The binder covered a largely hydrophobic surface on a bacterial LuxR family transcriptional regulator, where helices bearing methionine, valine and phenylalanine lay beside loops with exposed backbone groups. All structures and binding outcomes described here were computed, and none was measured experimentally.

Target sequence: MVSEKPIRLVIADDNPRIRSQIRRALEEGGCDVCAEGASADDAVALTREHRPDVALLDIHMPGNGISAAQRISRGSPQTAVVMLTQSTEDDDLFDSLRAGASGYLLKGADPATLAGTLRGVLLGEAAMPPALVMRVMQEFRGPSRRKFLRKSAAADKLSAREWEVMEMLSQGLSTDEVGKRMFVSPTTVRVHVSSVLRKLRVKDRESALRLLGGDAQD

Starting minibinder, 70 residues: SDEEFAKEAYKYFINLFKKYGDKELEELFKEVFSEDNLKKALKEVEELRKKGKKISYINLLFIAIEEYRR

Predicted starting complex, target first:
Amino acid sequence: MVSEKPIRLVIADDNPRIRSQIRRALEEGGCDVCAEGASADDAVALTREHRPDVALLDIHMPGNGISAAQRISRGSPQTAVVMLTQSTEDDDLFDSLRAGASGYLLKGADPATLAGTLRGVLLGEAAMPPALVMRVMQEFRGPSRRKFLRKSAAADKLSAREWEVMEMLSQGLSTDEVGKRMFVSPTTVRVHVSSVLRKLRVKDRESALRLLGGDAQD
Amino acid sequence: SDEEFAKEAYKYFINLFKKYGDKELEELFKEVFSEDNLKKALKEVEELRKKGKKISYINLLFIAIEEYRR
Repeated sequence: MVSEKPIRLVIADDNPRIRSQIRRALEEGGCDVCAEGASADDAVALTREHRPDVALLDIHMPGNGISAAQRISRGSPQTAVVMLTQSTEDDDLFDSLRAGASGYLLKGADPATLAGTLRGVLLGEAAMPPALVMRVMQEFRGPSRRKFLRKSAAADKLSAREWEVMEMLSQGLSTDEVGKRMFVSPTTVRVHVSSVLRKLRVKDRESALRLLGGDAQD
Repeated sequence: SDEEFAKEAYKYFINLFKKYGDKELEELFKEVFSEDNLKKALKEVEELRKKGKKISYINLLFIAIEEYRR
């Protein structure tokens, strides 16, 4: 009979409050936190030493968490690498997957769900929010790469989320369709549009799209 | 088995794409997980497993995407 052993894991995050919160949630969920580190080098060394089932890594710790993920994936392939971060940017997502990460979790997720999620990773499940799975497929979409908006001085005022909203609107998507793709309500999409209008100092969405889609008006 | 793993991954992703209503992504996913392309992706999965690598559904998807792009 195969007994259910606690998931053994290493946590690496340079914020001791975050490490402590995560460790407590995981231990309450029946996991065994073997060690904690604060840097990429810590993560690699501790993973090699403890041979955990999971290495839970902050992406932005000293030494680069994605670099640690790659080093662990190559040197300790039996350890599942799960990135824990506040970042939803596409580059972090693809870089983590390219480095060999088995999952990507946002720090804002409910701590009580972490142990179950990690157990799912070890069973082969995707430990990634559906929105990020959708973005993996959307970013992969080749010749349909967006050419409708140009980088401009105006575009520098927008957050990544605001830019994403405007790019999809420029392609002809409705606020409902944008919301579905971003996994937010249409009201949230409209809040982003309102923020764009304010930042660009224009009256309406069409004016914003012209400004972002045209040549820069230095 | 890798075949069963791939079937479960397919069910997971197809249900996800159907739930969120993006038909274009669903059709692209079906091409990525086509029999021919998936066969190539599973060869890479097999090699990684021989080295001891734990492979999740998202790892399979990413590998399949990379194969499809070639």

The binder's first two helices lay along the target from Pro130 to Arg141, while its fourth helix and the preceding loop reached target Leu97, Ser102 and Gly124. Each variant was made from, and compared with, the working design, meaning the best one so far.

## Variant 1

Leucine 25 to aspartate, with isoleucine 58 to leucine, left computed binding about level, and neither was kept. Aspartate exchanged packing against target Met137, Gln138 and Arg141 for a salt bridge to Arg141, while Leu58 added target Ser102 and Ala126. Gains and losses may have cancelled.

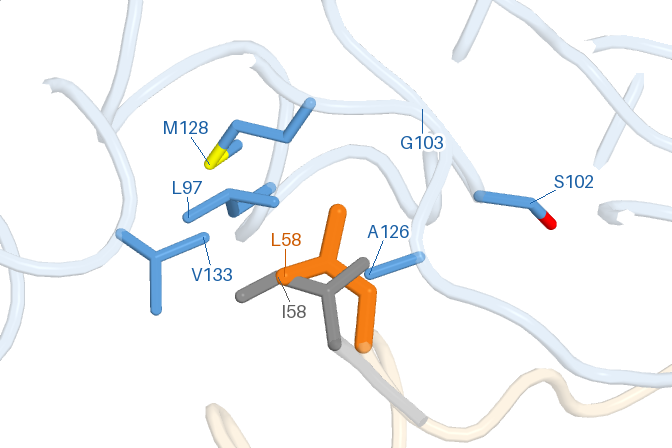
Isoleucine 58 (gray) to leucine (orange), with target residues including Leu97, Ser102, Ala126 and Met128 in blue. Dashes in these pictures mark polar contacts in a single prediction; the text goes by what most predictions agree on, which may be fewer bonds.

## Variant 2

With leucine 16 to lysine and leucine 61 to isoleucine, computed binding went down. Lys16, in the first helix, lost hold of target Pro130 and Val133, whereas Ile61 still met target Met137. A charge probably suited that nonpolar patch poorly, although neither mutation was tested alone.

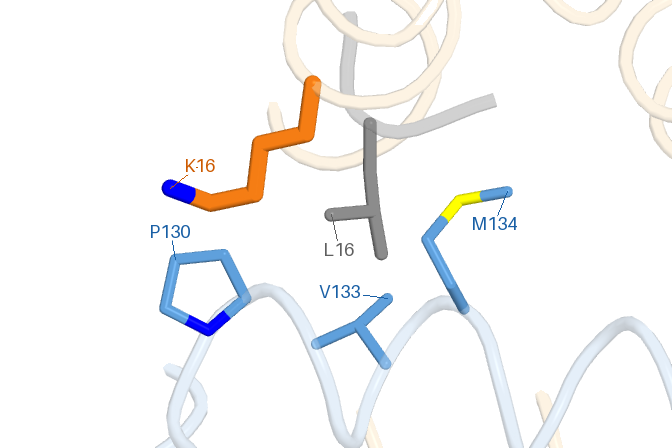
Leucine 16 to lysine, near target Pro130, Val133 and Met134.

## Variant 3

Phenylalanine 62 to tyrosine made little difference to predicted binding. This fourth-helix ring stayed against target Phe94, Leu97 and Arg98, and a new hydrogen bond to Arg98 brought no evident benefit. Phenylalanine remained.

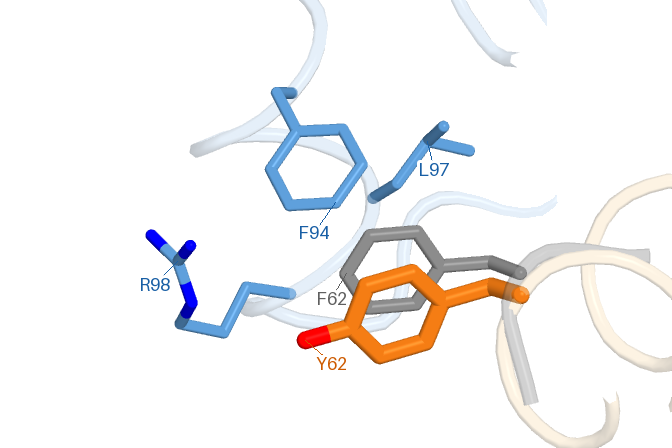
Phenylalanine 62 to tyrosine, beside target Phe94, Leu97 and Arg98.

## Variant 4

The variant changing tyrosine 20 to arginine was predicted to bind worse. Tyrosine, in the first helix, had covered target Pro130 and Met134, but arginine reached only Met134. An aromatic face likely matched the proline better than a flexible, charged chain.

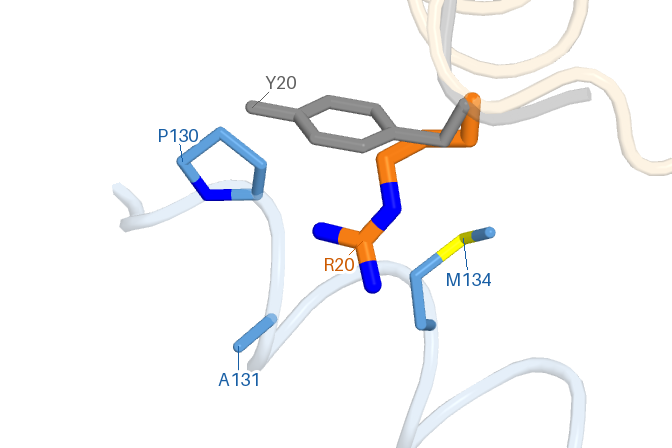
Tyrosine 20 to arginine near target Pro130 and Met134, with the old binder overlaid on the new pose.

## Variant 5

Leucine 61 to lysine sent computed binding sharply down. Leucine had rested on target Met137 from the fourth helix. The variant could not be placed reliably, so its contacts were unknown, but the cost of burying a charge was a plausible cause.

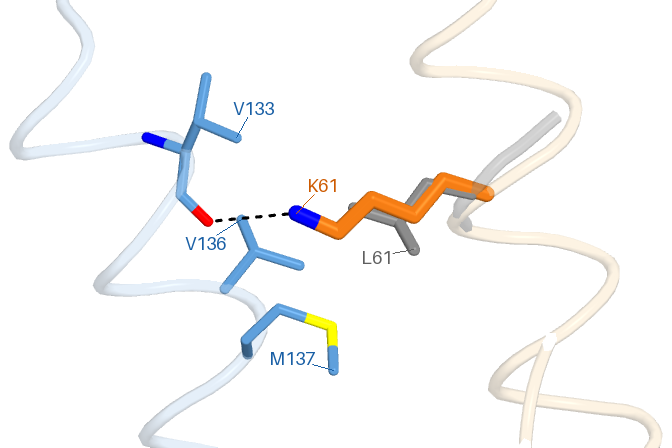
Leucine 61 to lysine, with target Val133, Val136 and Met137.

## Variant 6

Computed binding held steady with aspartate 22 to lysine, which was not retained. This loop aspartate had only grazed target Gln138 and Arg141, and lysine found no lasting partner, suggesting that charge mattered little here.

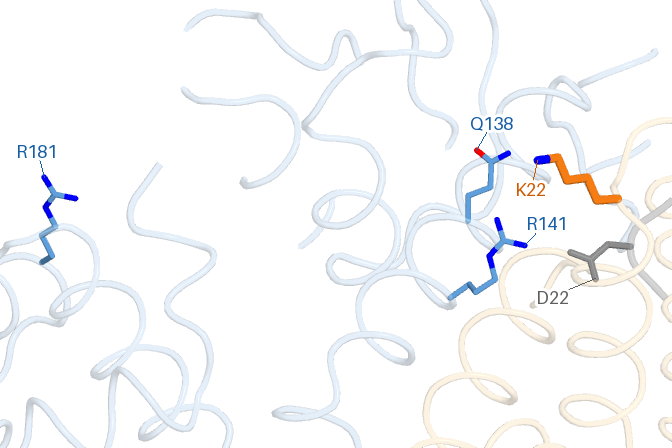
Aspartate 22 to lysine, with target Gln138 and Arg141.

## Variant 7

Isoleucine 65 to leucine raised computed binding and entered the working design. Both side chains met target Met137 and Phe140, so the contacts did not readily explain the gain. Leucine, which branches farther from the backbone, may have sat more comfortably in the fourth helix.

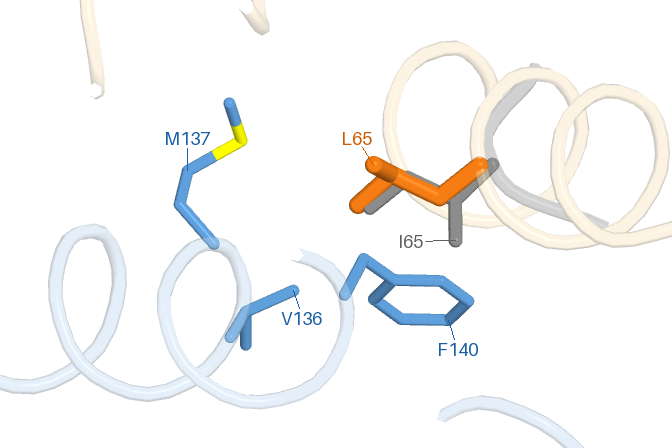
Isoleucine 65 to leucine, beside target Val136, Met137 and Phe140.

## Variant 8

With serine 56 to threonine, the design was predicted to bind far better, and the mutation was carried forward. This loop residue kept its hydrogen bond to the backbone of target Ser102 and newly touched target Val121. Threonine's extra methyl group probably filled a small nonpolar space without sacrificing the hydroxyl.

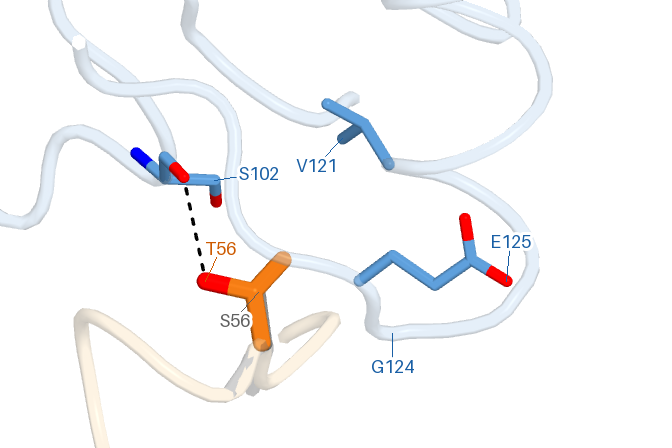
Serine 56 to threonine, among target Ser102, Val121 and Gly124.

## Variant 9

Isoleucine 55 to leucine left predicted binding essentially unchanged and was set aside. Either loop side chain merely brushed target Gly124, presumably leaving little to gain or lose.

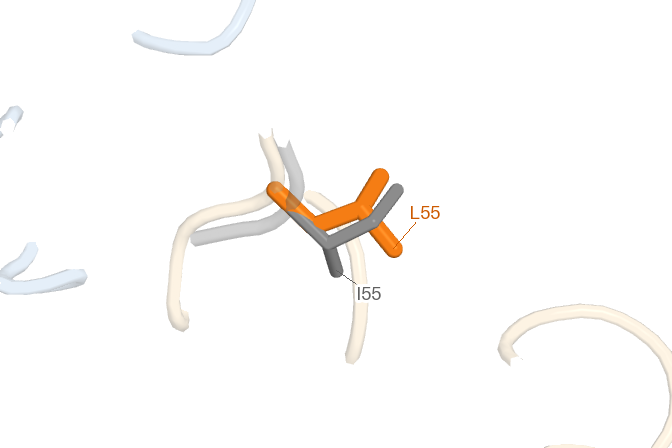
Isoleucine 55 to leucine, with no target residue near enough to draw.

## Variant 10

When aspartate 22 to glutamine was combined with phenylalanine 29 to leucine, computed binding went up, and both were kept. Gln22 gave up the salt bridge that aspartate had by then formed with target Arg141 and settled against target Met134. In the second helix, Leu29 engaged target Met137, which phenylalanine had scarcely reached. Better coverage of the methionines may have helped, but neither mutation could be credited separately.

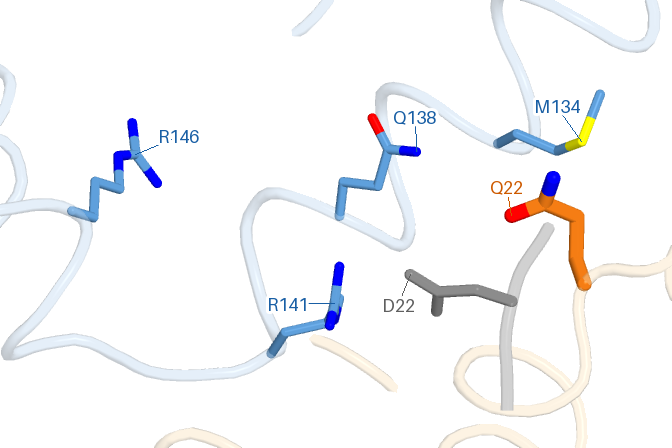
Aspartate 22 to glutamine, near target Met134, Gln138 and Arg141.

## Variant 11

Tyrosine 12 to glutamine caused a large fall in computed binding. The first-helix ring had lain on target Ala126, whereas glutamine only skimmed Glu125 and Ala126. Binder Asn59 also lost its hydrogen bond to target Ser102. The broad ring may have steadied this part of the interface.

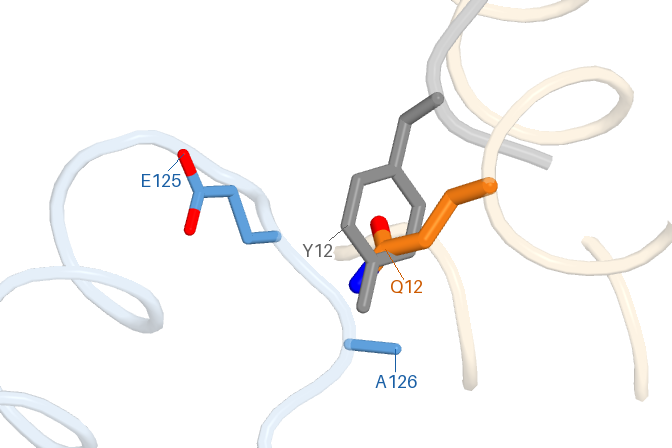
Tyrosine 12 to glutamine, beside target Glu125 and Ala126.

## Variant 12

Shortening glutamate 24 to aspartate hardly moved computed binding, and glutamate stayed. The salt bridge from this second-helix position to target Arg141 disappeared, suggesting that it had contributed little, as is common for ion pairs exposed to water.

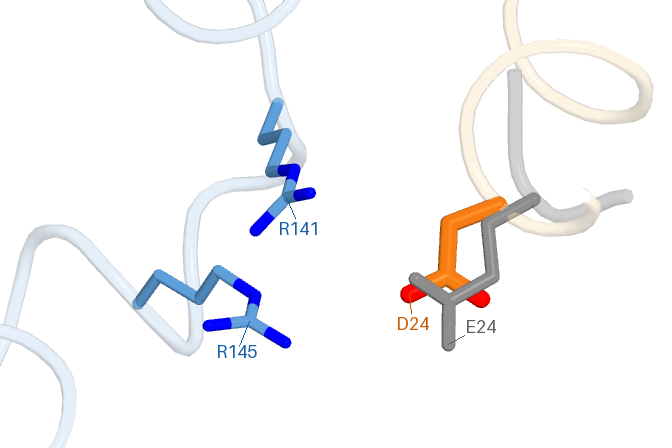
Glutamate 24 to aspartate, with target Arg141 and Arg145.

## Variant 13

Leucine 25 to valine lowered computed binding. Leucine had spanned target Met134, Met137, Gln138 and Arg141 from the second helix, while valine retained only Met137. Binder Thr56 also lost its hydrogen bond to target Ser102. Valine was probably too short, and it lacked the salt bridge and companion mutation that might have compensated for aspartate here.

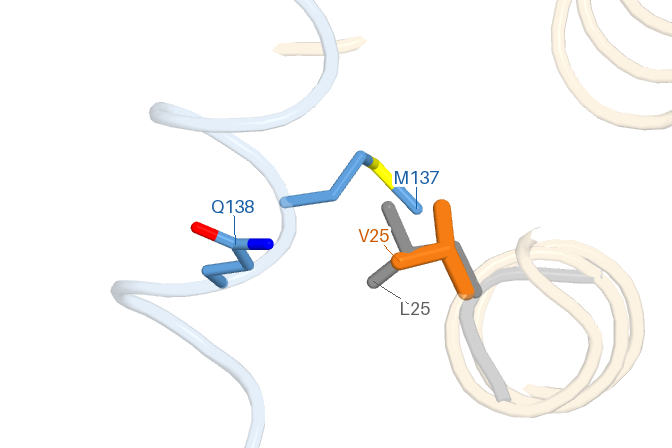
Leucine 25 to valine near target Met137 and Gln138, with the old binder overlaid on the new pose.

## Variant 14

The variant with phenylalanine 62 to tryptophan was predicted to bind about equally well and was not adopted. The larger ring kept the existing partners and added target Val136. As with tyrosine, the result suggested that phenylalanine already supplied the useful packing.

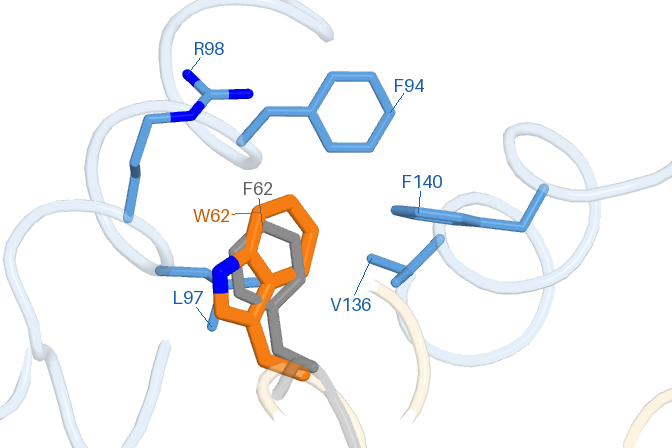
Phenylalanine 62 to tryptophan, among target Phe94, Leu97, Arg98, Val136 and Phe140.

## Variant 15

On changing leucine 16 to phenylalanine, computed binding went down. The ring kept target Pro130 and Val133 and added Met134, but binder Thr56 lost its hydrogen bond to target Ser102. The added bulk may have nudged the binder, trading local contact for a poorer fit elsewhere.

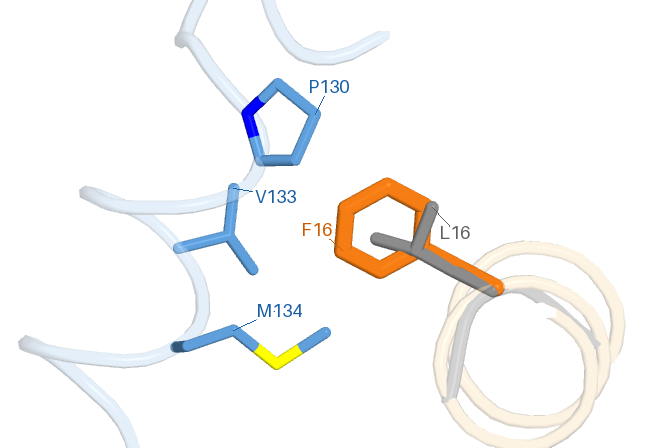
Leucine 16 to phenylalanine near target Pro130, Val133 and Met134, with the old binder overlaid on the new pose.

## Variant 16

Glycine 52 to phenylalanine gave a variant predicted to bind far worse. The loop glycine had made only glancing contact with target Pro77 and Gln78. Phenylalanine instead met target Ser73, Ala99 and Gly100, with the binder in a different pose. The loop may have needed glycine's small size or backbone freedom.

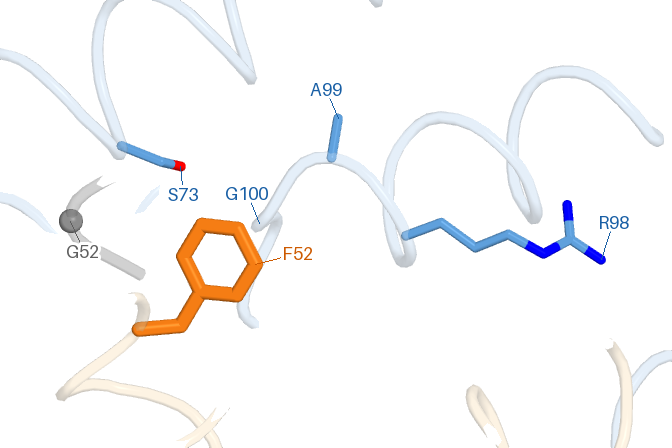
Glycine 52 to phenylalanine near target Ser73, Ala99 and Gly100, with the old binder overlaid on the new pose.

## What the predictions favored

The best design was variant 10, predicted to bind far better than the start. It carried aspartate 22 to glutamine, phenylalanine 29 to leucine, serine 56 to threonine and isoleucine 65 to leucine.

Final sequence: SDEEFAKEAYKYFINLFKKYGQKELEELLKEVFSEDNLKKALKEVEELRKKGKKITYINLLFIALEEYRR

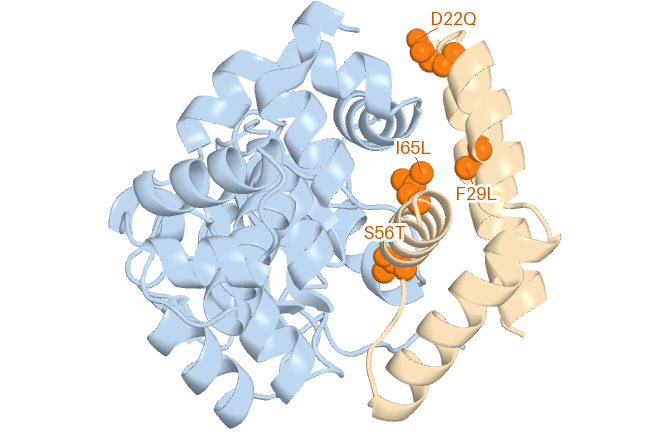
The final complex, with the target pale blue, the binder pale orange and side chains differing from the start as orange spheres.

The predictions favored well-fitted nonpolar coverage of the target from Ala126 to Phe140. On the binder, this meant tyrosines at 12 and 20 and leucines at 16, 25, 61 and 65, with Gln22 and Leu29 supported as a pair. Position 62 accepted any of the aromatic rings tried. Along the target's loops, binder Thr56 combined a hydrogen bond with nonpolar contact, and the untested Tyr57 and Asn59 supplied further hydrogen bonds.

Disfavored changes included lysine at 61 and probably at 16, flexible polar replacements for the tyrosines, extra bulk at 16 or 52, and valine at 25. Salt bridges to target Arg141 appeared dispensable, and the modelled interface seemed to depend more on side chains of the right size and shape.